The starting design is a 112-residue nanobody modelled against a thiol-disulfide isomerase from Tsukamurella. Residues are numbered sequentially along each chain, not by an antibody scheme.

Target: MAVITLLTREGCGMCARAHDELTALRAEVPFDYEQVDVDAPGNTELRGEYGDMLPVVLLDGSTHSYWEVDVRRLRADLAT

Starting nanobody: EVQLVESGGGLVQAGGSLRLSCVASGIGAHTHNMAWYRQPPGNERDWVATILGTTEKYADSVKGRFTVSRDNAKNTLYLQMNSLEPEDTATYYCWDLVKQIWGQGTLVTVSS

Predicted starting complex, target first:
Amino acid sequence: MAVITLLTREGCGMCARAHDELTALRAEVPFDYEQVDVDAPGNTELRGEYGDMLPVVLLDGSTHSYWEVDVRRLRADLAT
Amino acid sequence: EVQLVESGGGLVQAGGSLRLSCVASGIGAHTHNMAWYRQPPGNERDWVATILGTTEKYADSVKGRFTVSRDNAKNTLYLQMNSLEPEDTATYYCWDLVKQIWGQGTLVTVSS
């Protein structure tokens, strides 16, 4: 089963919207879903790489989109 | 709650190999997004490697020598360490990027 990871930060409005969109998509298409706070103590490498581009959606660990969820493309990729 | 327990540490000669394990247990335990850190004696905890789904990232000091892997059936993360050097001496910890928890650590000592 595919794993979708949302890289996020506290107080990020676009991150909250991305979470809502992924939650809604998950009701239609099965995937494992996890959120990672880039500011957590052991997440400093993720913060350095992605912290200026949040939210970031990873599909099985590979960057799928920055700043937003590309829902149409993600749905198509999950269907494959 | 999820708990992480590392094992596999010990004394090994320079040039040797060792495989560490990190077992994730508890409700909702899995090893999708995990990292290895190490703390040399008297020093800060340093990043070693991260696994995000199927994507692996390594610190420059361990590239080509260390490999992360997982066994989903066992909820276990592995660190295969080859060509060990005395500078690899440290307590090794696993870290869950999502749940933000550390294991208790396993000591690796590399002798010359």

All structures and outcomes here are computed predictions, untested by experiment.

The nanobody's CDR1 lies against a target strand, where His30 and Asn33 hydrogen-bond to target Glu34. CDR2 follows the target's Asp60–Gly61 loop, and its Lys57 forms a salt bridge with target Glu49. In CDR3, Trp95 and Leu97 meet the target's loop around Gly42 and Asn43. Each mutant is compared with the parent, the best design so far. Below, edited positions are the binder's, and their contact partners are the target's.

The first mutant changes His32 to Leu, Asn33 to Arg and Gln100 to His. Its predicted interaction with the target is greatly weakened. No reliable pose emerges. Asn33 bonds to Thr5 and Glu34 in the parent, and a long arginine may not fit there, though any of the edits could be responsible.

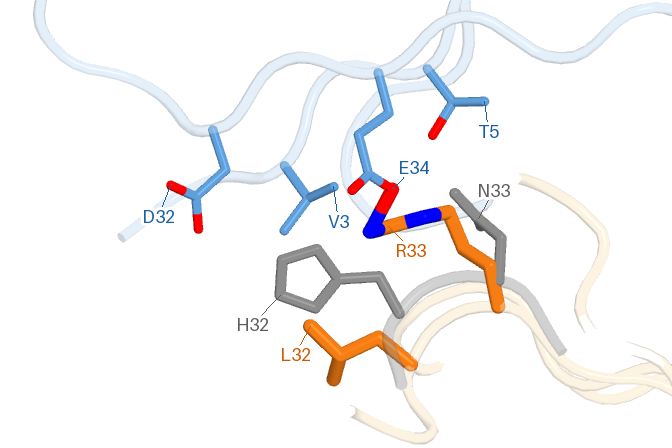
Asn33 to Arg and His32 to Leu near target Val3, Thr5, Asp32 and Glu34, with old side chains gray, new ones orange and target residues blue. In every panel, a dashed line is a polar contact in that particular model; some don't hold up in repeat predictions, and the text doesn't count them.

With His30 to Asn, Gly53 to Ser and Val98 to Ile, the modelled complex seems far more loosely bound. Its geometry is uncertain. His30 and Val98 both touch Glu34 in the parent, while Gly53 skims Asp60 and Gly61, where a side chain may lack room.

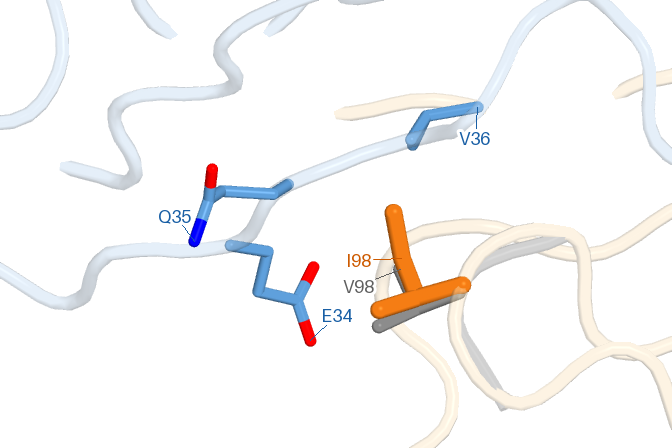
Val98 to Ile, laid onto the parent's pose, near target Glu34, Gln35 and Val36.

Changing Leu52 to Phe, Thr54 to Asn and Lys57 to Ile likely favors complex formation. The pose shifts. Where leucine only grazed the target, Phe52 nestles among Leu7, Leu46, Tyr50 and Leu58, a hydrophobic patch well suited to an aromatic ring. Asn54 bonds through its backbone to Thr63, replacing the bonds to Asp60, and Ile57 rests against Glu49 without a salt bridge. The new packing plausibly outweighs this loss and that of Asn33's hydrogen bonds. This mutant becomes the parent.

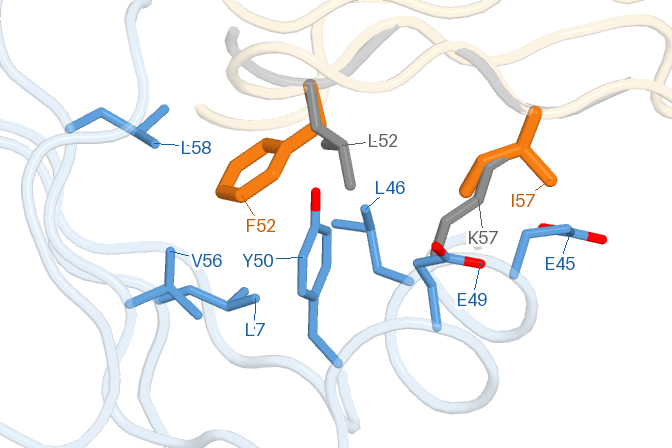
Leu52 to Phe and Lys57 to Ile, with the old binder laid onto the new pose, near target Leu7, Leu46, Glu49, Tyr50 and Leu58.

For the mutant carrying His32 to Phe, Phe52 to Leu and Ile57 to Lys, predicted association is disfavored relative to the parent. The pose moves again. Phe32 keeps Val3 but loses Asp60 and Gly61, and Leu52 retains only Leu58 of the hydrophobic patch. Lys57 regains its salt bridge, which apparently cannot make up the difference.

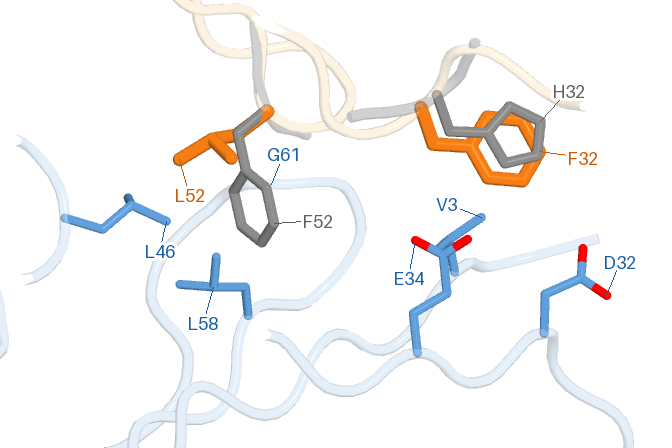
Phe52 to Leu and His32 to Phe, with the old binder laid onto the new pose, near target Val3, Leu46, Leu58 and Gly61.

Predicted binding, given Asn54 to Val, Ile57 to Phe and Leu97 to Phe, drops sharply. Both rings find extra partners, Phe57 reaching Glu45 and Leu46, and Phe97 reaching Val36. However, Val54 loses the bond to Thr63, and the binder's Tyr37 loses its bond to the Gly42 backbone. Added bulk may be a poor exchange for well-placed hydrogen bonds.

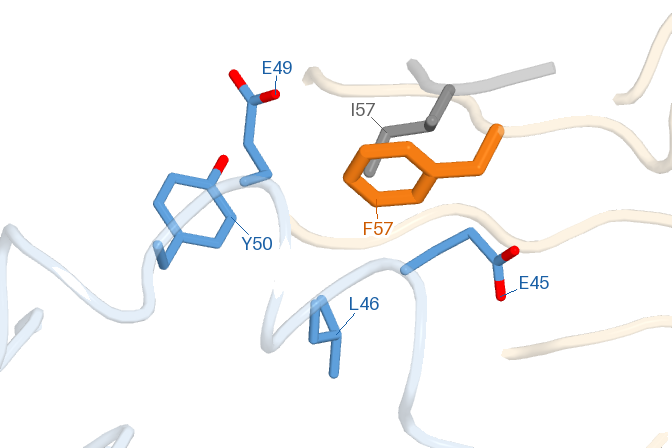
Ile57 to Phe near target Glu45, Leu46, Glu49 and Tyr50.

In the mutant with His30 to Asn, His32 to Met and Gln100 to Lys, the predicted interaction is strengthened. Asn30 keeps the hydrogen bond to Glu34, Met32 touches the target more lightly than histidine did, and Lys100 settles against Ala40. The gain may lie nearby: the binder's Asn33 recovers its bond to Glu34 and meets Val36, while Asn54 trades Thr63 for a backbone pairing with Gly61. All three edits are carried forward.

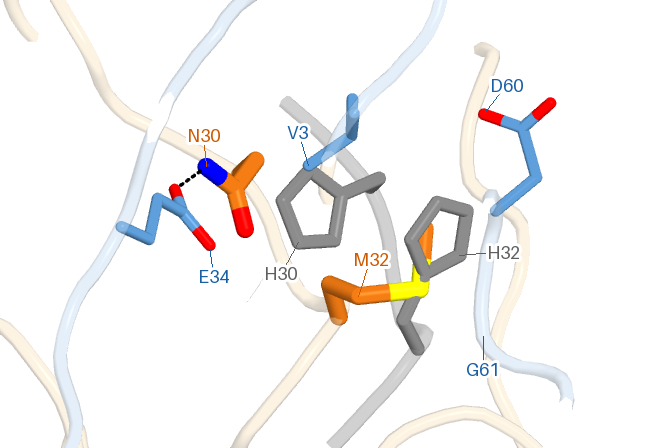
His32 to Met and His30 to Asn near target Val3, Glu34, Asp60 and Gly61.

With Gly53 to Tyr, Thr55 to Met and Trp95 to Glu, the modelled complex seems much looser. The binder finds no dependable placement. The parent's Trp95 covers Pro41 and Gly42 and hydrogen-bonds to Gly42 and Asn43. Glutamate lacks both its flat ring and its hydrogen-bond donor, and tyrosine at 53 may add crowding.

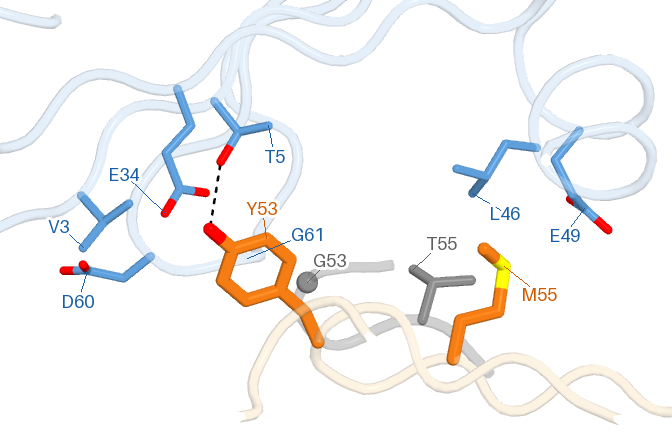
Gly53 to Tyr and Thr55 to Met, shown with target Leu46, Glu49, Asp60 and Gly61.

Changing Asn30 to Ser, Phe52 to Trp and Leu97 to Thr likely disfavors complex formation strongly. The pose is unresolved. Tryptophan may be too large for the patch that holds Phe52, but the parent's contacts from Asn30 to Glu34 and from Leu97 to Val36 and Asn43 are also at stake.

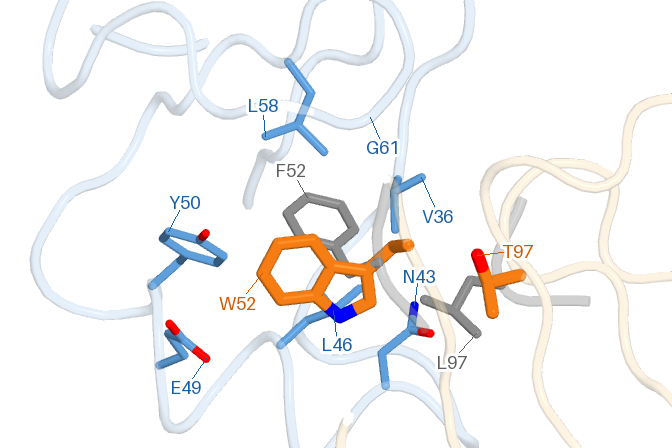
Phe52 to Trp and Leu97 to Thr near target Val36, Asn43, Leu46, Tyr50 and Leu58.

For the mutant carrying Phe52 to Asn, Gly53 to Glu and Leu97 to His, predicted association falls far below the parent's. No pose can be trusted. Polar groups replace two hydrophobic contact residues, and Glu53 may bring a negative charge near target Asp60.

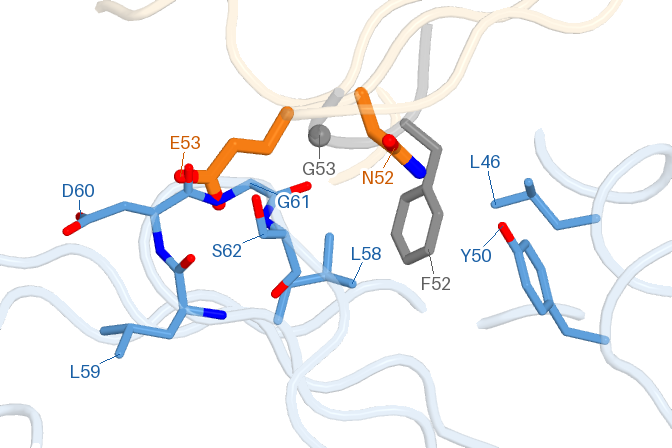
Phe52 to Asn and Gly53 to Glu, laid onto the parent's pose, near target Leu46, Tyr50, Leu58 and Asp60.

Predicted binding, given Ile57 to Lys, Trp95 to Tyr and Val98 to Ser, drops. Lys57 forms the salt bridge with Glu49, and Ser98 adds a hydrogen bond to the Gln35 backbone. Tyr95, however, makes no lasting contact, and the binder's Leu97 and Lys100 let go of Asn43 and Ala40. The loosened hold on this loop probably outweighs the gains.

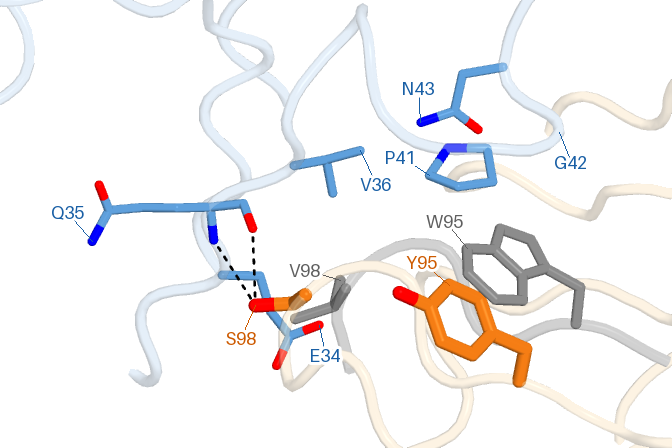
Val98 to Ser and Trp95 to Tyr near target Gln35, Pro41, Gly42 and Asn43.

In the mutant with Phe52 to Leu, Asn54 to Arg and Val98 to Ile, the predicted interaction is severely weakened. The binder's position becomes uncertain. Besides losing the ring at 52, it gives up Asn54, whose short amide suits close hydrogen bonding along Gly61 and Ser62.

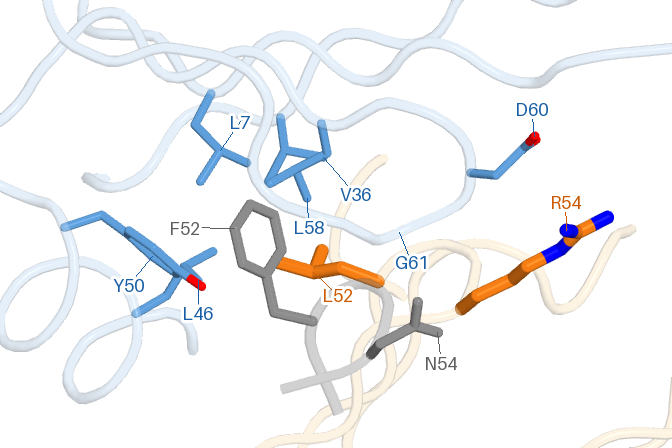
Phe52 to Leu and Asn54 to Arg near target Leu46, Tyr50, Leu58, Asp60 and Gly61.

With Asn33 to Tyr, Phe52 to Leu and Ile57 to Leu, the modelled complex seems far less tightly bound. It has no well-defined arrangement. Leucine presumably underfills the hydrophobic patch again, and tyrosine may crowd the spot where Asn33 meets Glu34 and Val36.

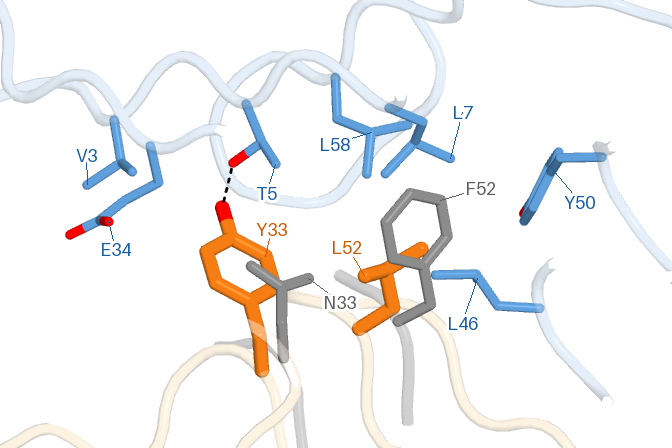
Phe52 to Leu and Asn33 to Tyr near target Thr5, Leu7, Glu34, Leu46 and Leu58.

Changing Thr55 to Ser, Leu97 to Lys and Val98 to Thr likely works heavily against complex formation. No convincing pose remains. The edits at 55 and 98 alter size little, so suspicion falls on Lys97, which puts a charge where leucine lay against Val36 and Asn43.

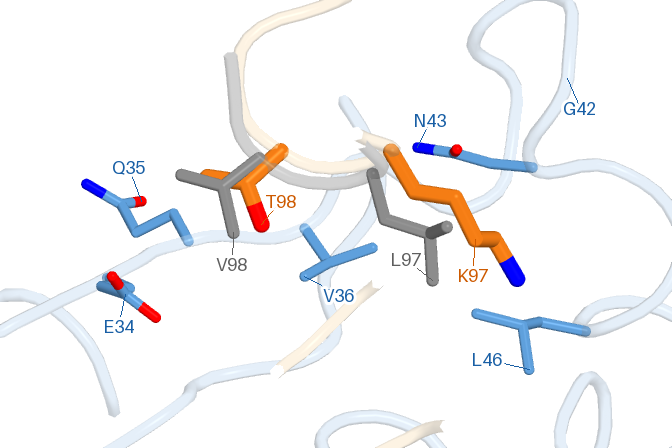
Leu97 to Lys and Val98 to Thr, laid onto the parent's pose, near target Glu34, Val36 and Asn43.

For the mutant carrying Phe52 to Pro, Gly53 to Phe and Leu97 to Phe, predicted association is strongly disfavored. The model cannot settle on a pose. Proline removes the ring from the hydrophobic patch and constrains the backbone, and a ring at 53 apparently cannot stand in for it.

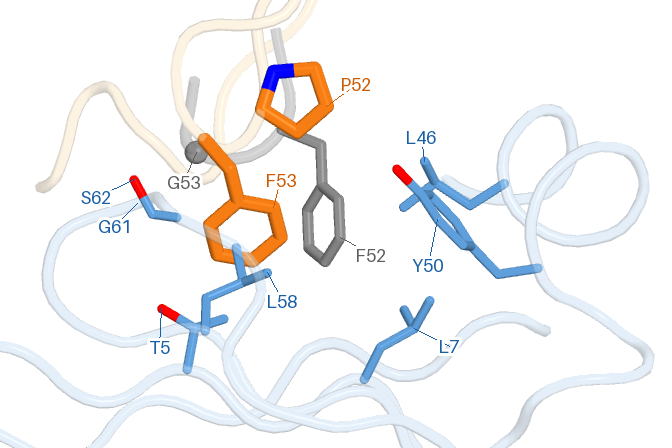
Phe52 to Pro and Gly53 to Phe, laid onto the parent's pose, near target Leu7, Leu46, Tyr50, Leu58 and Gly61.

Predicted binding, given Asn54 to Pro, Thr55 to Val and Val98 to Arg, falls steeply. The docking is unreliable. Proline has neither a backbone NH nor a polar side chain, so it probably disrupts the bonds to Gly61 and Ser62, though the other edits may contribute.

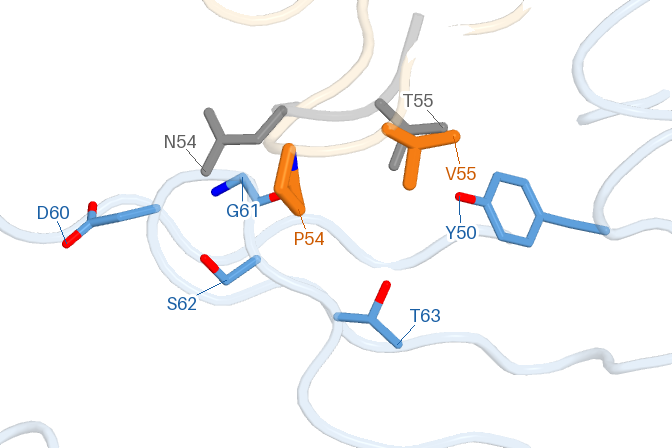
Asn54 to Pro and Thr55 to Val near target Tyr50, Gly61 and Ser62.

In the mutant with Thr55 to Ser, Val98 to Ser and Lys99 to Arg, the predicted interaction is strengthened. Ser55 hydrogen-bonds to Tyr50, which threonine only brushed. Ser98 stays against Glu34 and again bonds to the Gln35 backbone, as valine's side chain cannot. Arg99 turns lysine's glancing contact with Glu34 into a salt bridge. Together these seem to outweigh the loss of Asn33's bond to Glu34 and the approach of the binder's Asp96 to that same negative charge. This mutant becomes the parent.

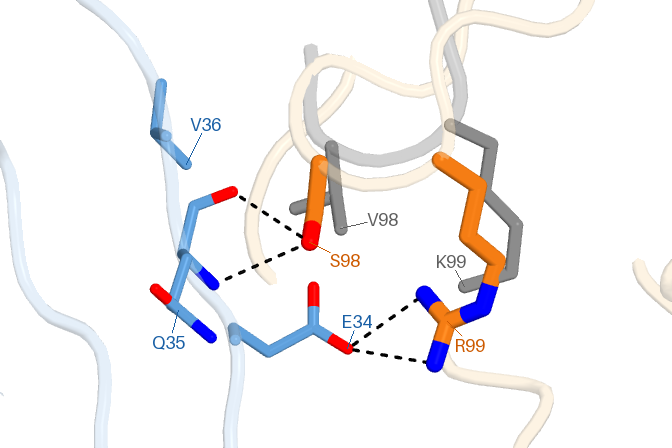
Val98 to Ser and Lys99 to Arg near target Glu34, Gln35 and Val36.

With Asn54 to His, Ile57 to Phe and Leu97 to Thr, the modelled complex seems more loosely bound. His54 keeps the backbone pairing with Gly61 but exchanges its other hydrogen bonds for one to Asp60. Phe57 moves from Glu45 to Glu49 and Tyr50, and Thr97 preserves leucine's contacts while adding Leu46. The binder's Asn33 leaves Val36, but the contacts do not clearly explain the decline.

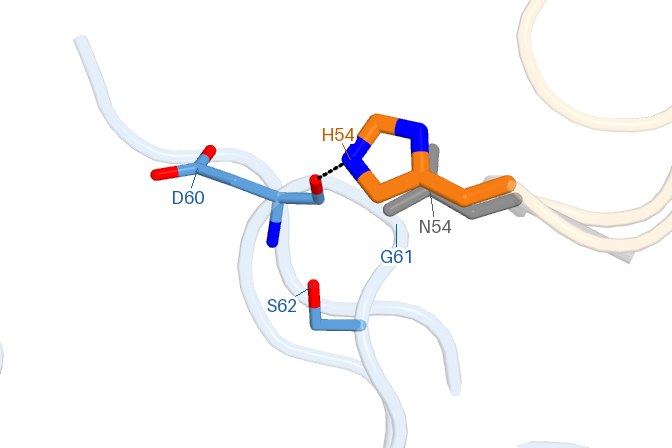
Asn54 to His near target Asp60, Gly61 and Ser62.

The best design is therefore the mutant that introduced Ser55, Ser98 and Arg99, which also inherits Asn30, Met32, Phe52, Asn54, Ile57 and Lys100. It is predicted to bind far better than the start, with a confidently modelled interface.

Final nanobody: EVQLVESGGGLVQAGGSLRLSCVASGIGANTMNMAWYRQPPGNERDWVATIFGNSEIYADSVKGRFTVSRDNAKNTLYLQMNSLEPEDTATYYCWDLSRKIWGQGTLVTVSS

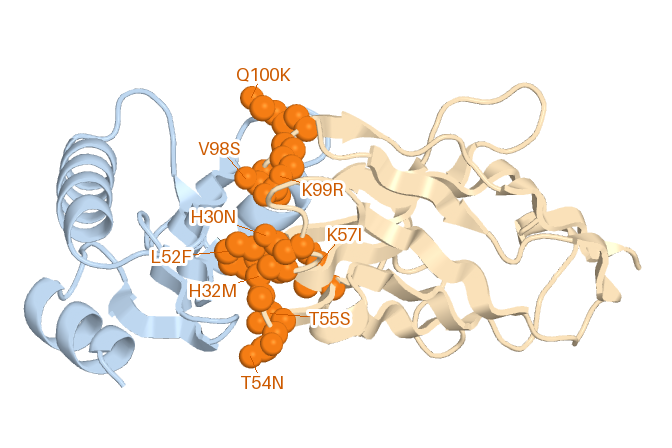
The final complex, with the target pale blue, the binder pale orange and side chains that differ from the start as orange spheres.

Because the edits came in groups, individual preferences remain inferences. The predictions favor phenylalanine at binder position 52, filling the target's patch of Leu7, Leu46, Tyr50 and Leu58, with glycine beside it at 53. They favor keeping Trp95, Leu97 and Tyr37 against the target's Gly42–Asn43 loop. Small polar side chains suit the surrounding sites: Asn54 for Gly61 and Ser62, Ser55 for Tyr50, Asn33 for Thr5 and Ser98 for the Gln35 backbone. Target Glu34 is well served by Asn30 and the positive charge of Arg99.

The predictions argue against replacing Phe52 or Trp95, adding a side chain at 53, placing bulk at 33 or putting a charge at 97. At 57 they lean toward isoleucine over lysine or phenylalanine, and suggest that a salt bridge to target Glu49 does not repay a weaker hold on the hydrophobic patch or the Gly42 loop.